The target is a putative toxin-antitoxin system toxin component of the PIN family, from unclassified Elusimicrobiota.

Target sequence: MGQAPPLKRLVLDTNVLVSSLLFKGPSAQLPALWQNGAINLLASAAIIQEYARVLAYPKFGLSDAEIREILNDDLLPFITPVRVSQVPDVIKDDPPDNEFLACAIAGQADAIVSGDRHLLGLTACQHIPILTLRSLLDALGIR

Starting minibinder sequence: RKRRWKRYLSKRYKNIAYFIYYVKLQKEGLPDEILSKEEFEKEYEENFDEEEFEENYERYILGR

Folding the sequences together gives this model.
Amino acid sequence: MGQAPPLKRLVLDTNVLVSSLLFKGPSAQLPALWQNGAINLLASAAIIQEYARVLAYPKFGLSDAEIREILNDDLLPFITPVRVSQVPDVIKDDPPDNEFLACAIAGQADAIVSGDRHLLGLTACQHIPILTLRSLLDALGIR
Amino acid sequence: RKRRWKRYLSKRYKNIAYFIYYVKLQKEGLPDEILSKEEFEKEYEENFDEEEFEENYERYILGR
Repeated sequence: MGQAPPLKRLVLDTNVLVSSLLFKGPSAQLPALWQNGAINLLASAAIIQEYARVLAYPKFGLSDAEIREILNDDLLPFITPVRVSQVPDVIKDDPPDNEFLACAIAGQADAIVSGDRHLLGLTACQHIPILTLRSLLDALGIR
Repeated sequence: RKRRWKRYLSKRYKNIAYFIYYVKLQKEGLPDEILSKEEFEKEYEENFDEEEFEENYERYILGR
């Protein structure tokens, strides 16, 4: 039986996702992977709206049209929607981070990818590992 | 048929419309009928309404 556990179904925290779309760096390798099917991003309603909200931050200098282009051409056609009915109350001091946990549980994610210390401090939630970007890339064999 | 409507009926935009449909289900509760992806795409093609697409996009993707 082929075995190494797949790291295919992923939930990305907002900073990882936005960095992958807007900046050069290690995360910039991710869009090609989700667009070609090597990984499969999961998102709930709350997560996609957070992505859209953060893309609209003035510091990124994007017009409404540019934000829609990014969402429509690079992201939304490739994401698997996840319906979330319950949001766990695991992270007390930053409740929005619980939305990533909720999505990962409901969508049966293989991992959550984050640089956020509240999420990483959990190490895992219900056996779903929480990985840094570097750990994900290493596991995928990407330099 | 208009050229801009043809864009909305592309596979890319059908995937976006399906994502919006799924998000709407979460936000507003389940309807009596839950369409499969194939059933949704057929309904979307037969009943496409640009204004409805754009209103749902604003509400459910952009949170407006």

All structures and binding effects described here are computed predictions, not measurements.

## Trial 1

With the starting design as the template, in which direction does R12→K/Y13→G/Y22→F push predicted binding?

Result: Upward, and this variant becomes the template. All three substitutions lie in binder helix 2. K12 trades arginine's salt bridge with target D73 for a hydrogen bond to that residue's backbone, and rests against target F78 as well as P77. Binder R7 now pairs with D73 instead. G13 gives up a hydrogen bond to target N72, while F22 keeps tyrosine's contacts. The rearrangement around D73 may help, but no substitution is tested alone.

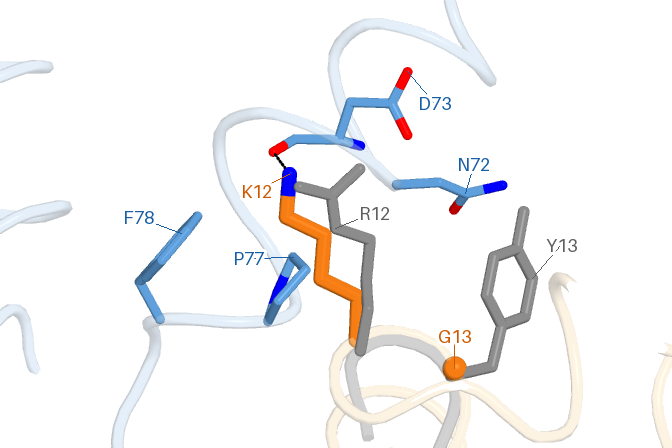
R12→K/Y13→G near target N72, D73, P77 and F78, with old side chains gray, new ones orange and target residues blue. In every panel, a dashed line is a polar contact in that particular model; a bond that most other predictions lack is treated as absent in the text.

## Trial 2

If K12→R/K27→L/L62→F is made, does predicted binding suffer?

Result: Yes, severely. Arginine at 12 loses the hold on target F78 and the D73 backbone, and binder R7 loses its salt bridge. L27 cannot hydrogen-bond to target Q49 as lysine does. In helix 4, F62 gains packing against target A52, I67, R68 and L71, which does not rescue the combination.

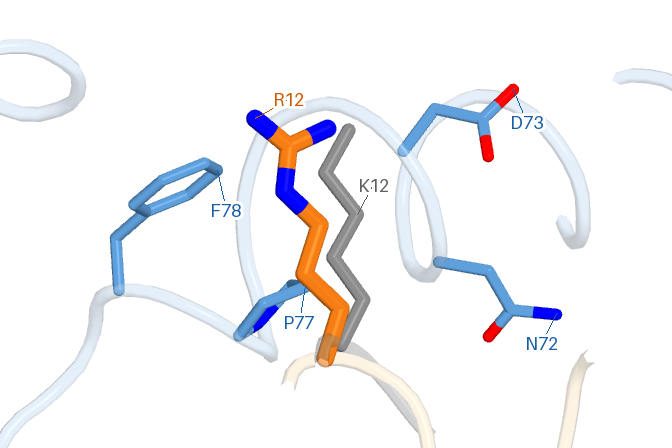
K12→R beside target D73, P77 and F78.

## Trial 3

Is it correct to say that K12→S/Y60→N/R64→Y outperforms the template in modelled binding?

Result: Incorrect; it falls far short. Serine at 12 touches only target P77, probably being too short to reach as lysine does. N60 preserves the hydrogen bond to target Q49, which comes from the binder's backbone, but binder K27 loses its own bond to Q49. In the terminal loop, Y64 finds no lasting partner.

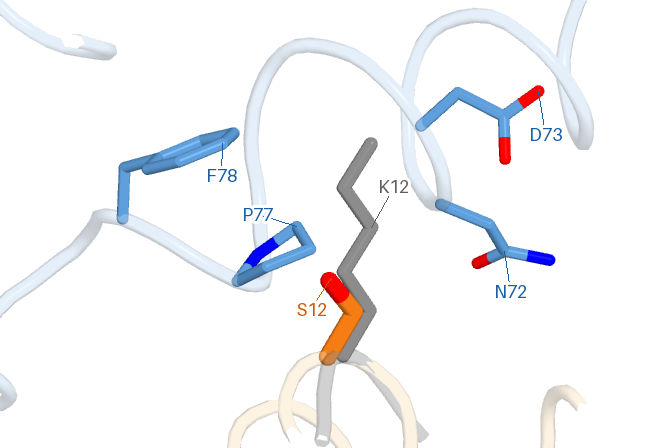
K12→S beside target D73, P77 and F78.

## Trial 4

A quick check on K12→N/F19→Y/F22→Y/Y57→L: predicted gain, loss, or wash?

Result: A large loss. The variant cannot be placed reliably on the target, so its contacts are unknown. In the template, binder F19 covers target I48, L76, I79 and P81, and binder Y57 lies against target R68, N72 and L76. Disturbing both binding helices at once may be too much.

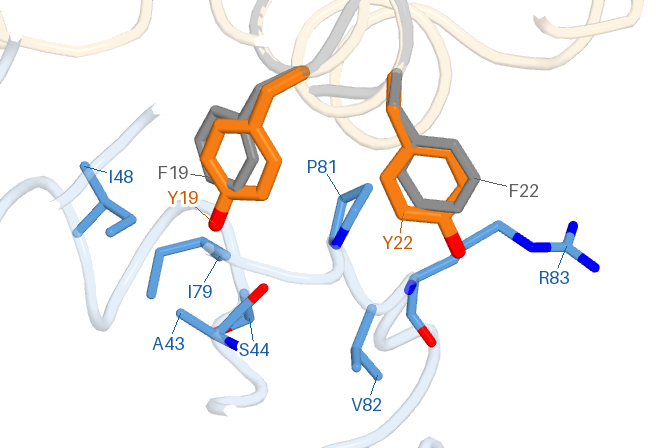
F19→Y/F22→Y laid onto the template's pose, near target I48, I79, P81 and R83.

## Trial 5

How does predicted affinity change with K27→I/Y57→L/E58→M?

Result: It falls steeply. In helix 4, L57 retains only target R68 among the tyrosine's partners, and neutral M58 cannot replace glutamate's salt bridge to that arginine. I27 drops the hydrogen bond to target Q49. Binder L62 now meets target L71, apparently a poor return for the lost ring and polar bonds.

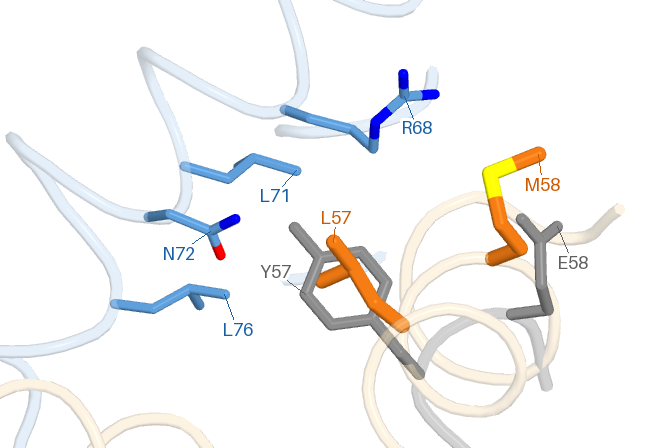
Y57→L/E58→M near target R68, L71, N72 and L76.

## Trial 6

Is it true that K12→Y/Y60→F/R64→I leaves predicted binding unaffected?

Result: No, it drops sharply. Y12 still lies against target P77 and F78 but makes no hydrogen bond to the D73 backbone. F60 keeps its backbone bond to target Q49, and I64 loses only a glancing contact. This suggests that packing alone is not enough at position 12.

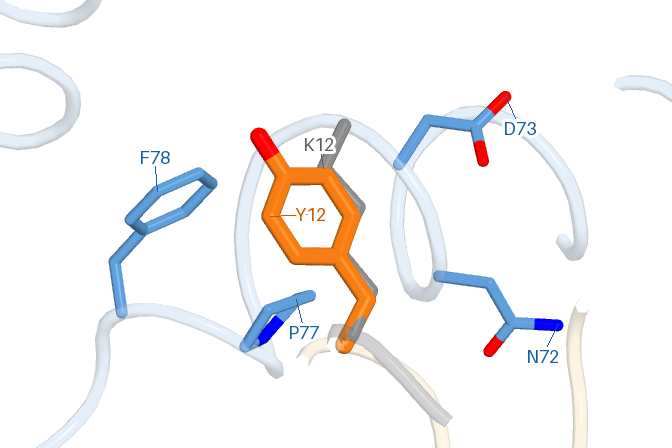
K12→Y beside target D73, P77 and F78.

## Trial 7

Which way does R7→K/F22→M/L62→N move computed binding?

Result: Downward. K7, in helix 1, keeps the positive charge but not the salt bridge to target D73. M22 reaches only P81 of the target's P81–R83 stretch, and N62 merely brushes target D64. The binder also shifts: K12 loses its hydrogen bond, and N15 moves from the backbone of target P77 to those of L76 and I79.

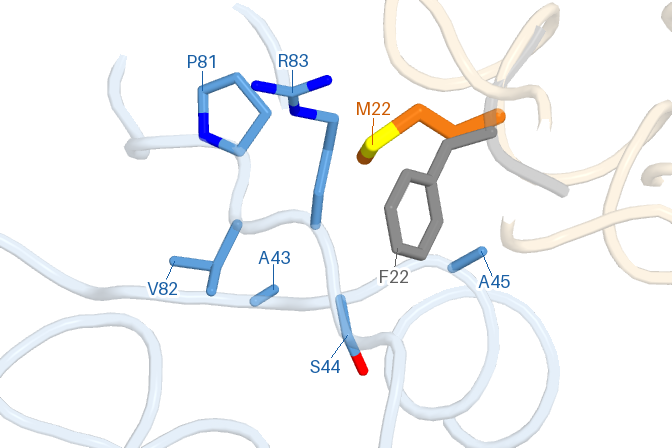
F22→M near target P81, V82 and R83, with the old binder laid onto the new pose.

## Trial 8

Would modelled binding suffer with I16→T/Q26→M/Y57→F/R59→K?

Result: Yes, greatly. In helix 2, T16 loses packing against target N72 and P77, and M26 lacks the amide that bonds to the backbone of target V84. F57 loses the hydrogen bond to target N72 and exchanges L76 for L71, while K59 has no stable contact. Like charges also approach and may repel: binder E58 nears target D64, and binder R64 nears target R68.

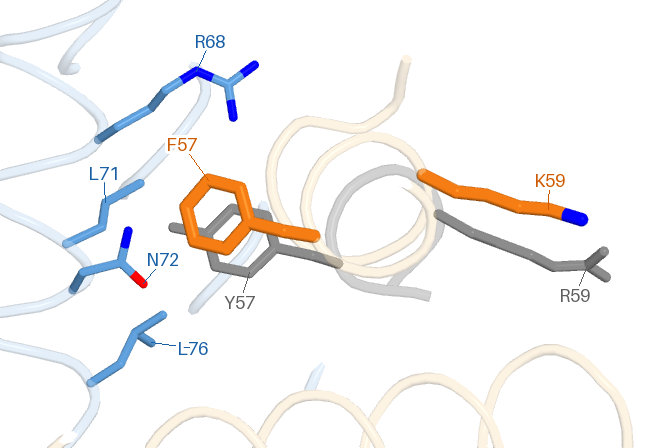
Y57→F/R59→K with target R68, L71, N72 and L76.

## Trial 9

Is it correct to expect N15→T/E54→Q/Y60→A to bind better than the template?

Result: Incorrect; it is predicted to do far worse. T15 still touches target P77 but no longer bonds to its backbone. Q54, in helix 4, lacks the charge for a salt bridge with target R68, and binder Y57 also slips off that arginine. A60 keeps its backbone bond to target Q49, whereas binder K27 loses its link there.

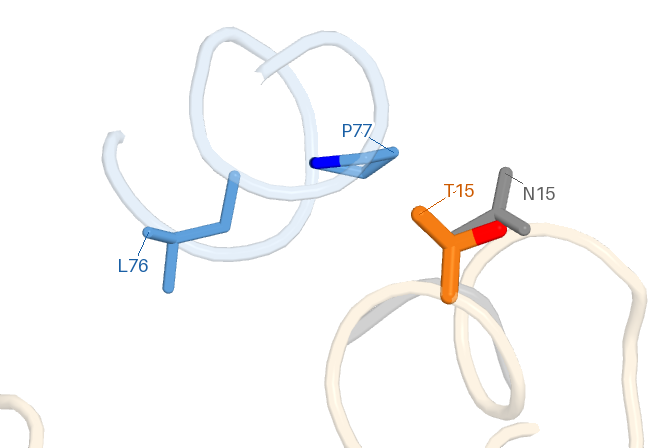
N15→T beside target L76 and P77.

## Trial 10

Is K12→R/Y18→L/E54→Q a predicted gain, loss, or wash?

Result: A heavy loss. As in trial 2, R12 retains only target P77, and binder R7 parts from target D73. Positive charge alone therefore seems insufficient at 12. Further along helix 2, L18 loses the ring's contact with target P81, and in helix 4, Q54 again forfeits the salt bridge to target R68.

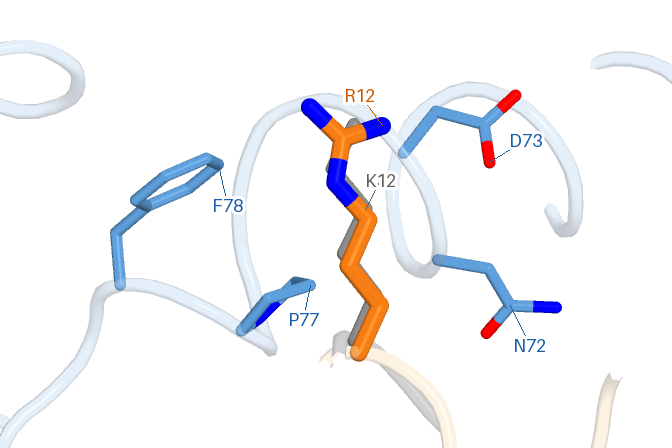
K12→R near target N72, D73, P77 and F78.

## Trial 11

What happens to predicted affinity with R7→H/F19→W/F22→D?

Result: It falls a long way. No dependable bound arrangement emerges, so any explanation rests on the old contacts. H7 replaces a salt-bridge partner of target D73, W19 may be too bulky beside target L76 and I79, and D22 offers little surface to cover target P81 and V82.

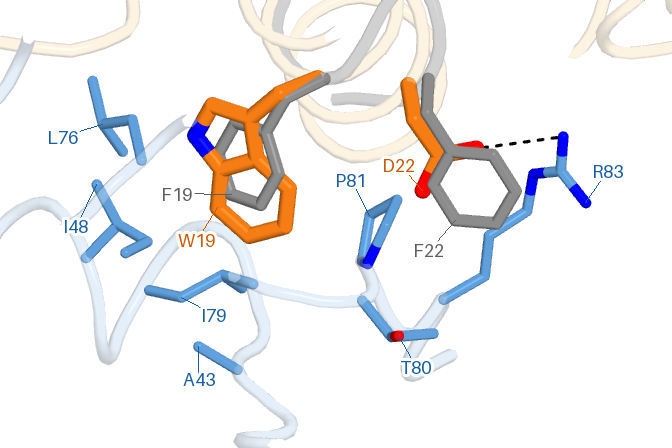
F19→W/F22→D with target I48, L76, I79, P81 and R83.

## Trial 12

Is it true that L30→E/E54→Q/R59→S makes no difference to computed binding?

Result: No, it drops. E30, in a binder loop, gains a salt bridge to target R83, but Q54 loses the one to target R68 and binder R7 loses the one to target D73. S59, like the arginine before it, only grazes target Q49. E54→Q has now appeared in three losing variants, suggesting that the acid matters, though it never changes alone.

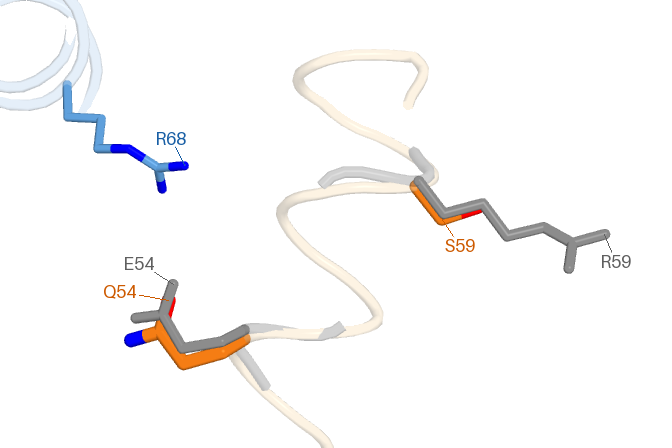
E54→Q/R59→S with target R68.

## Trial 13

In which direction does I16→A/K27→L/F53→Y/Y57→F push modelled binding?

Result: Upward, and this variant becomes the template. In helix 4, F57 lies against target R68, L71, N72 and L76, while the new hydroxyl of Y53 takes over the hydrogen bond to N72. That handover may explain why Y57→F succeeds here but not in trial 8, where the bond goes unreplaced.

Helix 2 may contribute too. The smaller A16 leaves target N72, binder I20 settles against target L76, and L27 swaps the bond to target Q49 for packing against A45. The backbone of binder L30 also bonds to target R83.

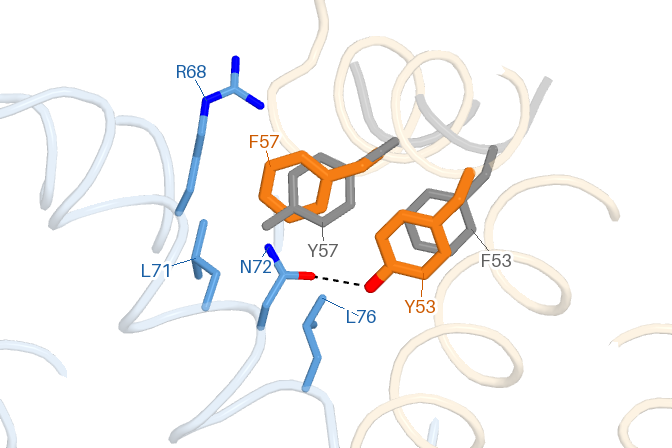
F53→Y/Y57→F near target R68, L71, N72 and L76.

## Trial 14

If K12→F/N15→Y/Q26→I is made, is binding expected to suffer?

Result: Yes, badly. The new helix 2 side chains keep most of the packing, but each loses a hydrogen bond to the target's backbone: F12 at D73, Y15 at P77 and I26 at V84. Binder L30 also loses its bond to target R83. This exposed backbone seems to favor well-placed polar partners over added bulk.

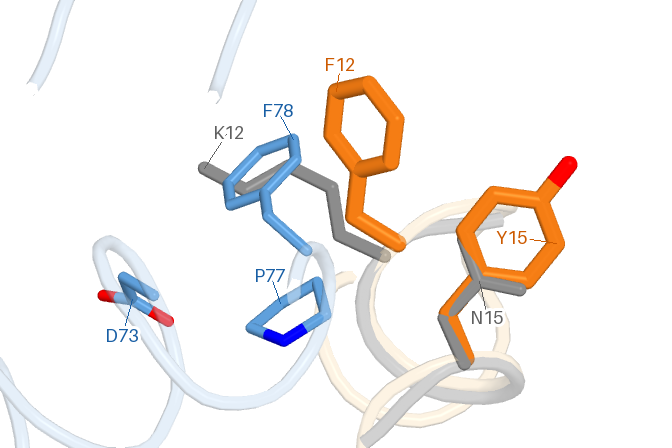
K12→F/N15→Y beside target D73, P77 and F78.

## Trial 15

Is it correct that R7→L/F22→Y/L30→A/Y60→H beats the template in predicted binding?

Result: Incorrect; it underperforms. L7 cannot form the salt bridge with target D73, and A30 loses the backbone hydrogen bond to target R83. Y22 and H60 preserve their predecessors' contacts, so the visible losses lie at 7 and 30. New packing of binder F19 on target T80 and binder Q26 on target A45 does not compensate.

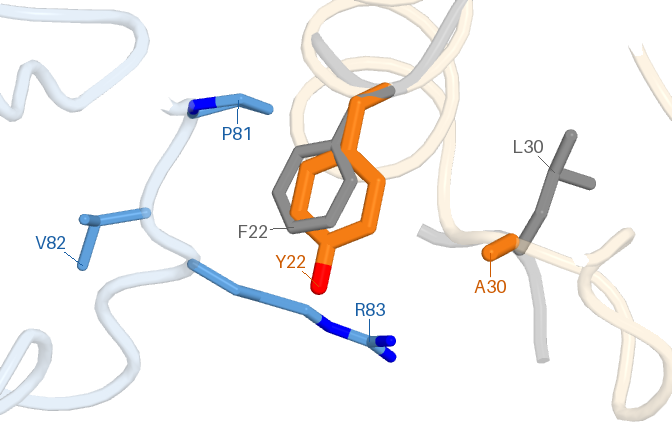
F22→Y/L30→A near target P81, V82 and R83.

## Trial 16

A quick check on R7→G/K12→D/I61→H: computed gain, loss, or wash?

Result: A large loss, with no trustworthy model of the complex. G7 and D12 remove positive charges facing target D73, and the aspartate may repel it. In helix 4, H61 puts a polar ring where isoleucine meets the hydrophobic target residues I48 and L76, another plausible mismatch.

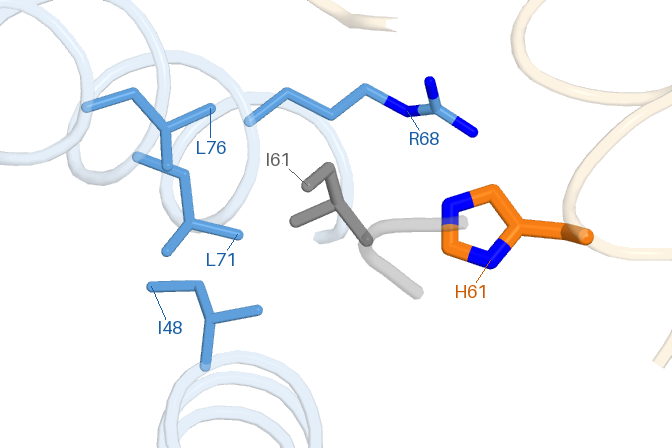
I61→H laid onto the template's pose, near target I48, R68, L71 and L76.

## Trial 17

How does predicted affinity respond to N15→L/F22→E/R64→W?

Result: It holds about steady, and the template is kept. E22 stays against target P81 and adds a salt bridge to R83, while binder Q26 switches from the backbone of target V84 to those of A45 and V82. L15 loses its hydrogen bond to target P77. W64 sheds both a salt bridge to target D64 and a likely repulsion from target R68. Gains and losses may simply cancel.

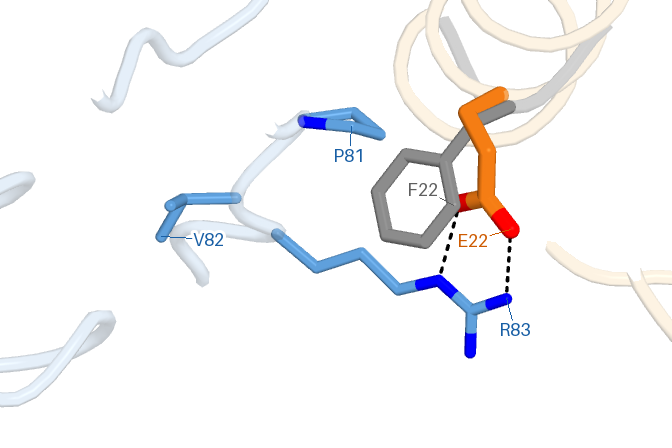
F22→E beside target P81, V82 and R83.

## Trial 18

Is it true that F22→L/F57→Y/L62→I leaves modelled binding unchanged?

Result: No, it drops. L22, like methionine earlier, touches target P81 but misses V82 and R83, and it has no salt bridge to offer in exchange. Y57 loses target L76 and gains no hydrogen bond, perhaps because binder Y53 already serves target N72. I62 remains at the fringe of the interface.

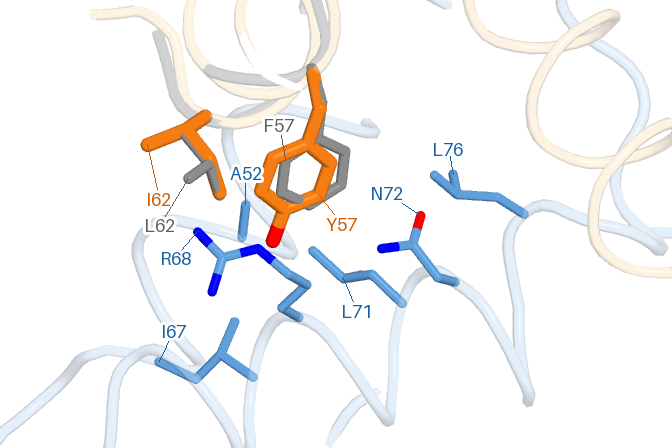
F57→Y/L62→I near target A52, R68, L71, N72 and L76.

## Trial 19

Which way does F19→Q/S36→P/E41→I push predicted binding?

Result: Upward, and this variant becomes the template. Q19 still lies against target L76, I79 and P81, and its amide adds hydrogen bonds to the backbones of L76 and I79. Binder V23 takes over contact with target I48. The gain comes despite binder R7 losing its salt bridge, and binder A16 and I20 leaving target L76. P36, in a loop, and I41, in helix 3, make no stable target contact, so Q19 is the likeliest cause, though indirect effects remain possible.

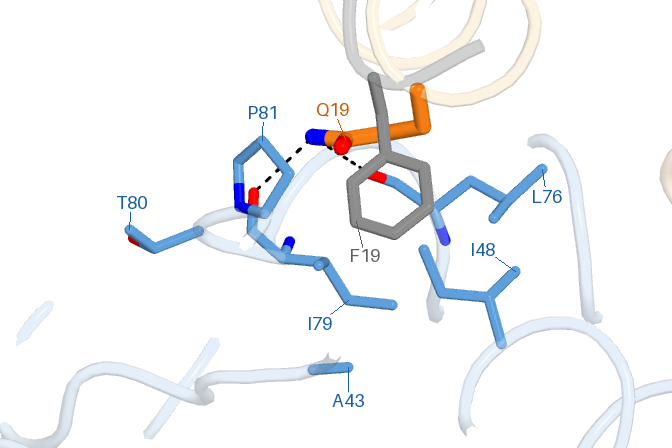
F19→Q near target I48, L76, I79 and P81.

## The final design

The trial 19 variant is the best overall, carrying the substitutions of trials 1, 13 and 19. It is predicted to bind far better than the starting design, with a confidently modelled interface.

Final sequence: RKRRWKRYLSKKGKNAAYQIYFVKLQLEGLPDEILPKEEFIKEYEENFDEEEYEENFERYILGR

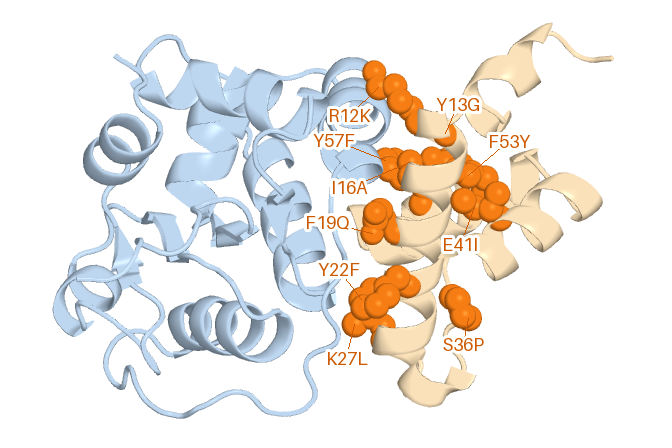
The whole final complex, with the target pale blue, the binder pale orange and side chains that differ from the start as orange spheres.

## What this target wants from a binder

Because substitutions always come in groups, these preferences are inferences. Along binder helix 2, the predictions favor polar side chains that reach the target's backbone: K12 to D73, Q19 to L76 and I79, and Q26 to V84. Binder N15 does the same at target P77, although one variant loses that bond at no net cost. Around them, the favored design has a small A16, rings at 18 and 22 over target P81, and hydrophobic V23 and L27 by the target's A45–Q49 stretch. Glutamate, paired with target R83, appears a workable alternative at 22.

On helix 4, the predictions favor F57 against target L71 and L76, Y53 bonding to target N72, and acids at 54 and 58 facing target R68. Binder position 60 bonds through its backbone, so its contacts do not reveal a preferred side chain.

The predictions argue against replacing K12, even with arginine, and against neutralizing E54 or E58. They also disfavor larger rings at 19, methionine or leucine at 22, hydrophobic residues at 26 and leucine at 57. When a substitution removes a polar bond, the modelled outcome tends to be better if another residue takes that bond over.